# Nanobody mutations against an Escherichia coli DUF6685 family protein

Target: MVVPEVQNLISKEDIPHFSCDITDIQGISASKSEMYDIGDIYEFPLLRCPGLVTPVNEEHLRENMQYWELRLHRMRFAEYPWTERKLYWLNEGGSHHFAAARYQACRLGISVPLTGRLSRFHVNMQMVSALCQQWQLFAI

Starting nanobody, numbered sequentially along the chain: QVQLVESGGGLVQPGGRLRLSCAASGFTSGILSMQWYRQSPGTERELVAAIGMASSSTDYGDSVKGRFTISRDNAKTTVYLEMNSLKPEDTATYYCSAYAIGAEYWGRGTQVTVSS

Here is the predicted structure of the unmutated complex.
């Protein structure tokens, strides 16, 4: 009787007061749509900006963290279901300094807490199930 | 022991001005940045202003640009918020925050009330 309405397959939840550690970040996403996997974010500073990584010590970690474009006062994060819930930092510059700081914090075993807004994305499994049922009609 | 102590809050009429201060003490590593946030009952905490402690760079929330100014002292242990052309919408608890290696720190807040 009523034609079913198509709903969005992806929904978004905003978490305004999210906290994590810099080593929890598994990817960096620029406003220019660049994204990094865990392996890339660990190796990225070694390959692209070794001068920001070496030497590994607290002073150098602090120098990287002081870079204004990290914008520690207004950080944004994202979590996607299709990436095994990997946590991304949504940067507007500062990717080299951030990645170098993350590497140093990891190597030194130093906690670097981050706070900001998290966008958590969800898949609408009810709609996925309905679409899967629709596709079965043509199997012979 | 790390402390952030806000002062300068109070009651002021619309169009008035106030100056907030946040004194930082007990930090064993350098402070990366300091900032002011505000929150009214039933709302989300929002950024008011931020300043880098190694740079002269500043940032402001859209609702306060041109009216509020953040600054710091030469010793980089105190930040100020000069609030001009105050509006009833600026009524909130104002919190000082500081980022340092190993932790983010918060003050207890100071009340600003703008009312006739």

All structures and changes in binding described here come from computation, not experiment.

## Candidate 1

The starting nanobody, the initial template, receives valine in place of Leu32, lysine in place of Ser57 and serine in place of Asp59. Leu32 contacts target Met65, Gln66 and Leu72, and Ser57 touches target Trp68. Asp59 hydrogen-bonds to target His73 and forms a salt bridge with Arg74.

Computed binding drops sharply. Val32 retains only Gln66, Lys57 stays against Trp68, and Ser59 loses both polar interactions. Reduced packing and lost charge pairing may both contribute.

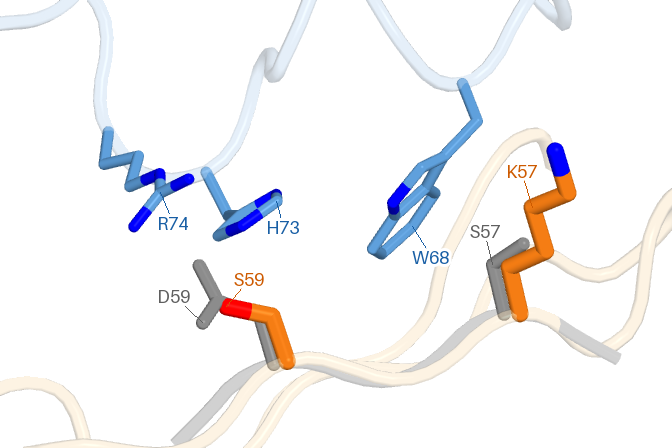
Ser59 and Lys57 near Trp68, His73 and Arg74, with old side chains gray, new ones orange and target residues blue. Each close-up shows one of several predicted models, with close polar atoms joined by dashes; only those that persist from model to model count as bonds in the text.

## Candidate 2

CDR3 takes serine in place of Ile101 and valine in place of Ala103. Ile101 rests on target Leu61, Arg62 and Met65, while Ala103 grazes target Pro113.

The candidate underperforms badly in silico and cannot be placed reliably. Serine probably leaves the helix's hydrophobic surface uncovered, though valine may share responsibility.

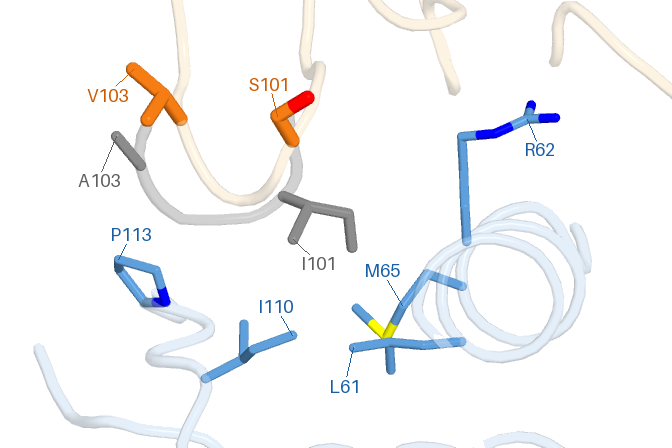
Ser101 and Val103 with target Leu61, Arg62, Met65 and Pro113.

## Candidate 3

CDR2 gets leucine in place of Ala54, which touches target Gln66, and serine in place of Asp59, the partner of target His73 and Arg74.

The pair is predicted to weaken binding greatly, and the new contacts are uncertain. Losing the carboxylate is again a suspect, as is crowding by leucine.

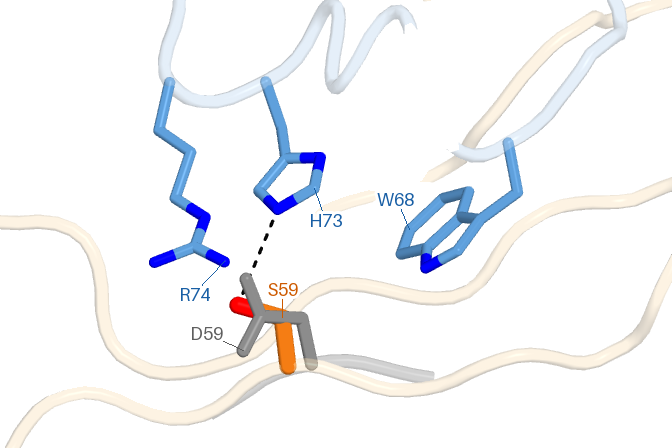
Ser59 beside target Trp68, His73 and Arg74.

## Candidate 4

Here there is asparagine in place of Gly30, which brushes target Arg62, and arginine in place of Asp59, which pairs with target Arg74.

The modelled interface deteriorates severely, leaving no dependable binding geometry. Arg59 would face a like charge, a plausible source of repulsion; the effect of Asn30 is unresolved.

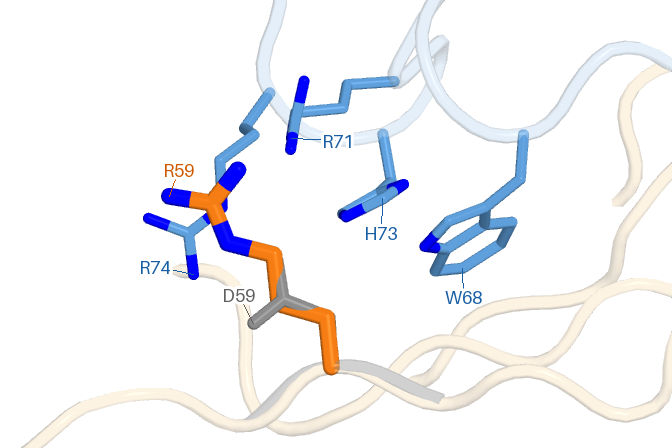
Arg59 overlaid on the template's pose near target Arg71, His73 and Arg74.

## Candidate 5

The mutations are glutamine in place of Ala50, threonine in place of Tyr99 and methionine in place of Ala103. Ala50 contacts target His73, and Ala103 skims target Pro113. Tyr99 lies against target Leu72, hydrogen-bonding to its backbone and to Thr115.

Together they are predicted to destabilize the complex heavily, and its arrangement is uncertain. Added bulk at two small positions, or threonine's shorter reach, could be responsible.

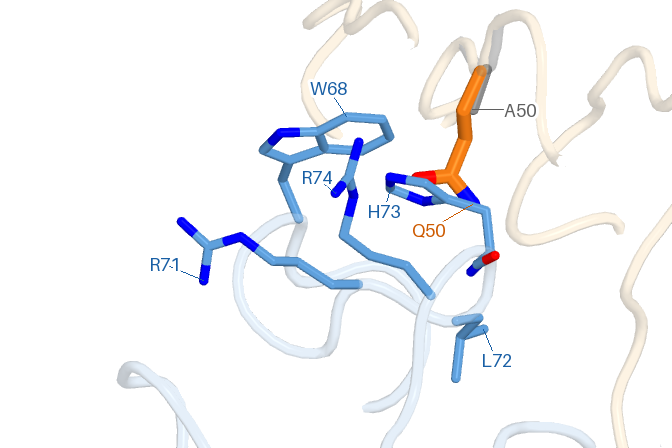
Gln50 overlaid on the template's pose near target Trp68, Leu72 and His73.

## Candidate 6

This candidate has phenylalanine in place of Leu32, which contacts target Met65, Gln66 and Leu72, and threonine in place of Ser57, which touches target Trp68.

Computed binding goes down. Both keep their partners and Phe32 adds target Arg62, but binder Ile101 loses Met65. The ring may compete with CDR3 for space, although threonine's effect is not separated.

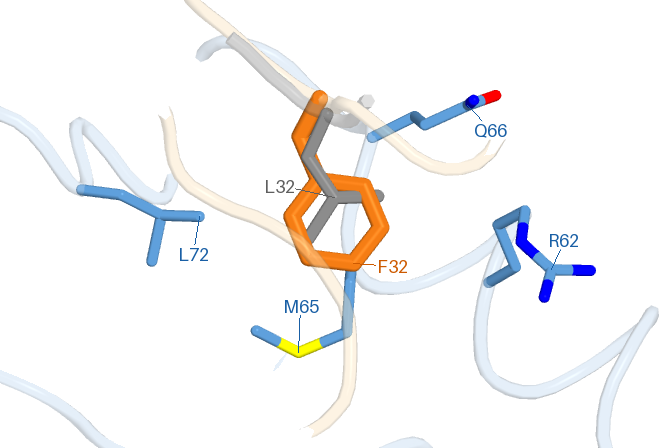
Phe32 among target Arg62, Met65, Gln66 and Leu72.

## Candidate 7

The sole mutation is glycine in place of Ala103, a CDR3 residue in faint contact with target Pro113.

It outperforms the template in silico, and Gly103 is carried forward. Contact with Pro113 stays faint, and the backbone hydrogen bond from binder Gly102 to target Ser111 disappears. These contacts do not explain the gain; glycine may let the loop bend more comfortably.

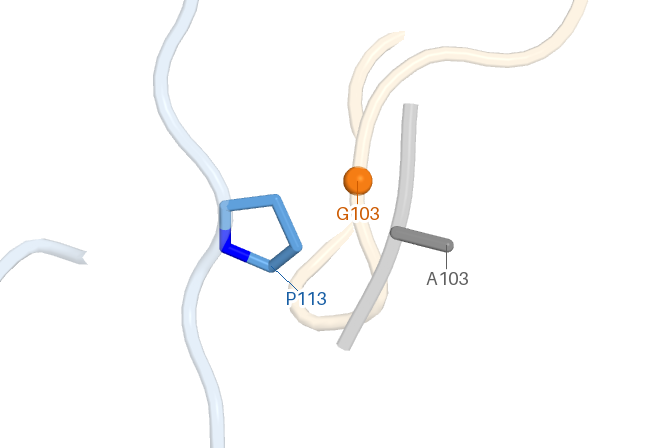
Gly103 next to target Pro113.

## Candidate 8

The template receives leucine in place of Ser33, which grazes target Leu72, and leucine in place of Ile101, which covers target Leu61, Arg62 and Met65.

Computed binding is essentially unchanged, so neither is kept. Leu33 packs against Leu72 and Leu101 preserves the helix contacts. However, binder Gln35 loses target His73, and binder Tyr99 trades a hydrogen bond to Leu72's backbone for one to Thr115's. Gains and losses may cancel.

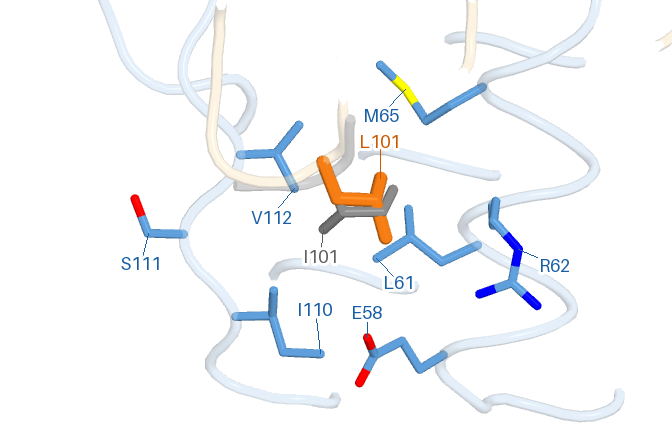
Leu101 with target Glu58, Leu61, Arg62 and Met65.

## Candidate 9

Next come histidine in place of Gln35, which touches target His73, and tyrosine in place of Ile101, which sits on target Leu61, Arg62 and Met65.

A large loss of binding is predicted, with no trustworthy placement. Either rigid ring might fit poorly where an acyclic side chain sat.

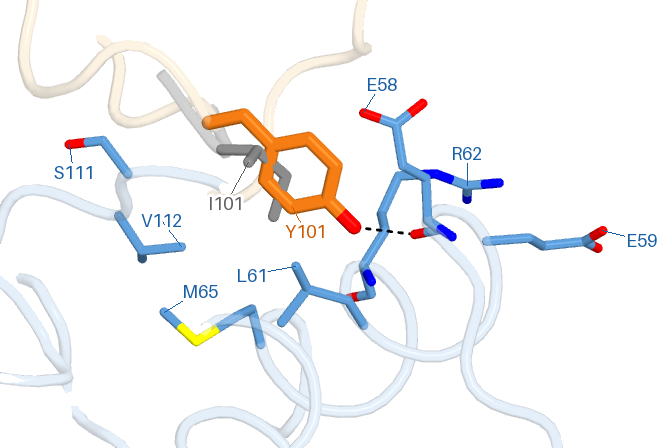
Tyr101 near target Leu61, Arg62 and Met65.

## Candidate 10

This candidate carries asparagine in place of Asp59, the salt-bridge partner of target Arg74, and glutamine in place of Gly102, which brushes target Pro113.

It underperforms by a wide margin in silico, and its contacts cannot be assigned. Asparagine keeps aspartate's shape without its charge, suggesting that the charge matters, but glutamine could also strain CDR3.

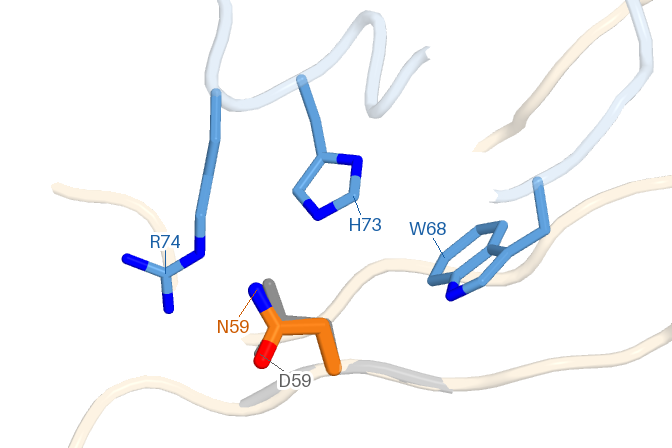
Asn59 overlaid on the template's pose beside target Trp68, His73 and Arg74.

## Candidate 11

CDR3 takes histidine in place of Tyr99, which bonds to target Leu72 and Thr115, and tryptophan in place of Gly103, which skims target Pro113.

The modelled interface deteriorates. His99 keeps the Leu72 interactions but loses Thr115, while Trp103 makes little contact despite its size. Giving up glycine's flexibility without new packing may be part of the cost.

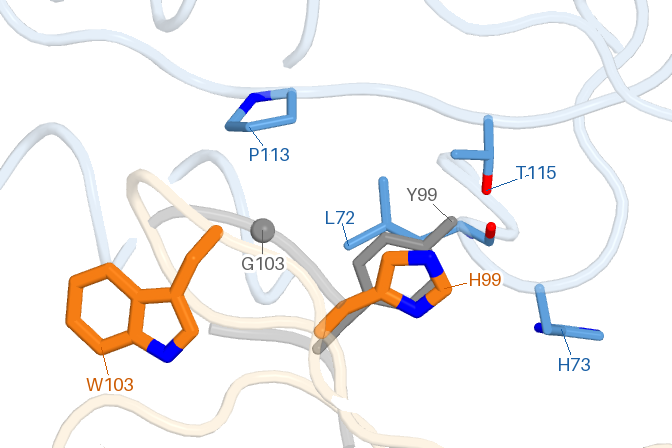
His99 and Trp103 with target Leu72, Pro113 and Thr115.

## Candidate 12

The mutations are glycine in place of Ala50, leucine in place of Ile51 and leucine in place of Ile101. Ala50 contacts target His73, Ile51 grazes target Trp68, and Ile101 covers target Leu61, Arg62 and Met65.

Predicted binding holds level, and the template stays. Gly50 gives up His73 and, like Leu51, only brushes Trp68. Leu101 additionally reaches target Glu58, and binder Glu44 gains a salt bridge to target Arg117, perhaps offsetting the lost packing.

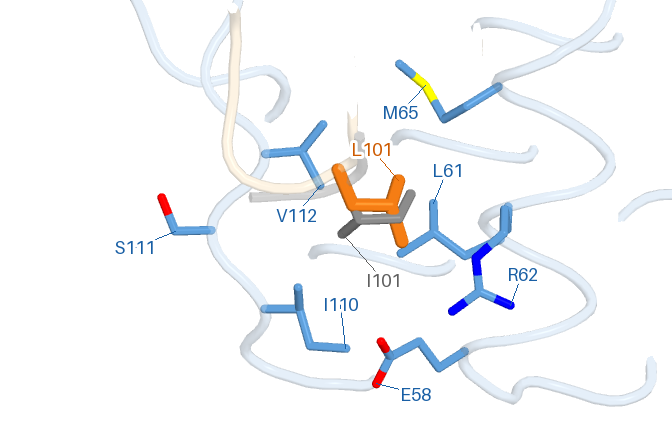
Leu101 against target Glu58, Leu61, Arg62 and Met65.

## Candidate 13

CDR3 gets isoleucine in place of Tyr99, which hydrogen-bonds to target Leu72 and Thr115, and leucine in place of Ile101, which contacts target Leu61, Arg62 and Met65.

The pair is predicted to strengthen binding, and both enter the template. Ile99 packs against target Leu72 and His73, and Leu101 extends to target Glu58. Tyrosine's hydrogen bonds thus appear dispensable when nonpolar packing replaces them, although neither mutation is tested alone.

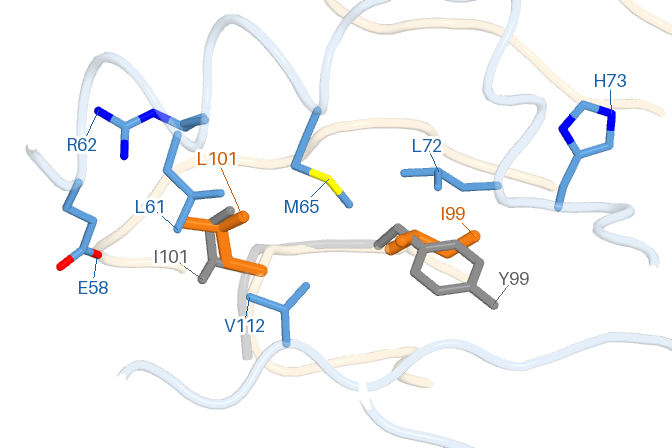
Ile99 and Leu101 with target Glu58, Leu61, Arg62, Met65, Leu72 and His73.

## Candidate 14

The single mutation is aspartate in place of Ser57, which lies against target Trp68.

Computed binding falls. The nanobody shifts, bringing Asp57 against target His73. Binder Ile99 and Glu104 gain target Pro113, and Gly102 regains its bond to target Ser111. Meanwhile binder Leu32 loses Gln66 and Leu72, and Gln35 loses His73, suggesting that the shift leaves this patch poorly covered.

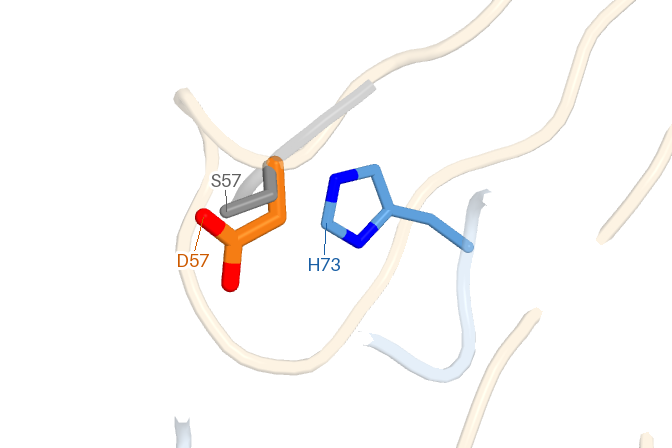
Asp57 beside target His73, with the template overlaid on the new pose.

## Candidate 15

The template receives leucine in place of Ser33, alanine in place of Gly52 and aspartate in place of Ser57. Ser33 has no consistent contact, Gly52 grazes target Trp68, and Ser57 rests against it.

The modelled interface improves, and all three are kept. The nanobody shifts much as before, but now Leu33 covers target Leu72 and His73, Ala52 joins Asp57 against His73, and binder Gln35 hydrogen-bonds to target Thr115. Since Asp57 alone underperforms in silico, Leu33, Ala52 or both probably supply the packing that the shifted position needs.

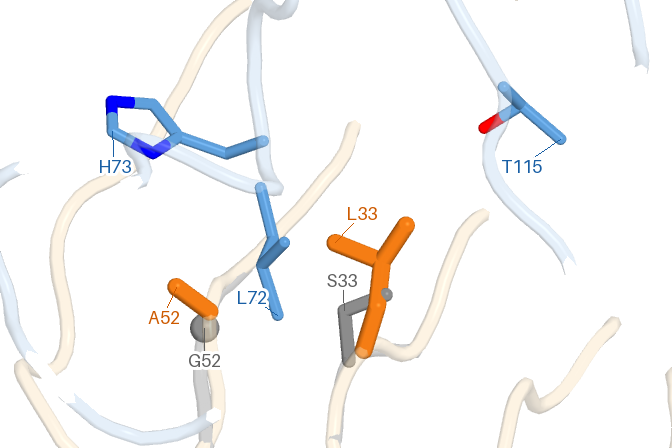
Leu33 and Ala52 with target Leu72, His73 and Thr115, the template overlaid on the new pose.

## What the predictions favor

Candidate 15 is the best design overall, with a confidently modelled interface and far stronger predicted binding than the start. It carries Leu33, Ala52, Asp57, Ile99, Leu101 and Gly103.

Final nanobody: QVQLVESGGGLVQPGGRLRLSCAASGFTSGILLMQWYRQSPGTERELVAAIAMASSDTDYGDSVKGRFTISRDNAKTTVYLEMNSLKPEDTATYYCSAIALGGEYWGRGTQVTVSS

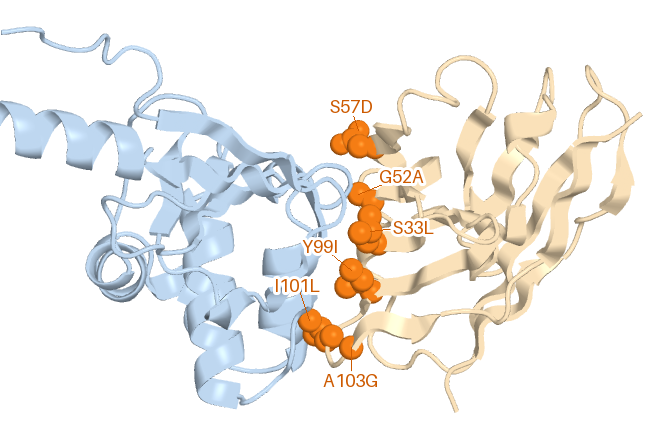
The final complex, target pale blue and nanobody pale orange, with mutated side chains as orange spheres.

The predictions favor aliphatic side chains along the target's helix: binder Leu32 on Met65, and leucine or isoleucine at 101 on Leu61 and Arg62. Binder Ile99 covers target Pro113 and Thr115, with Gln35 bonding to the latter. Glycines suit 102, whose backbone bonds to target Ser111, and 103.

Target His73 is the hub, surrounded by binder Leu33, Ala50, Ala52, Asp57 and Asp59. Asp59 is worth keeping beside target Arg74: every candidate replacing it fares far worse in silico, though each carries other mutations and the final model shows packing there rather than a salt bridge.

The predictions discourage Asp57 without supporting packing. More tentatively, since these mutations come in combinations, they argue against valine or phenylalanine at 32, serine or tyrosine at 101, and added bulk at 50, 102 or 103.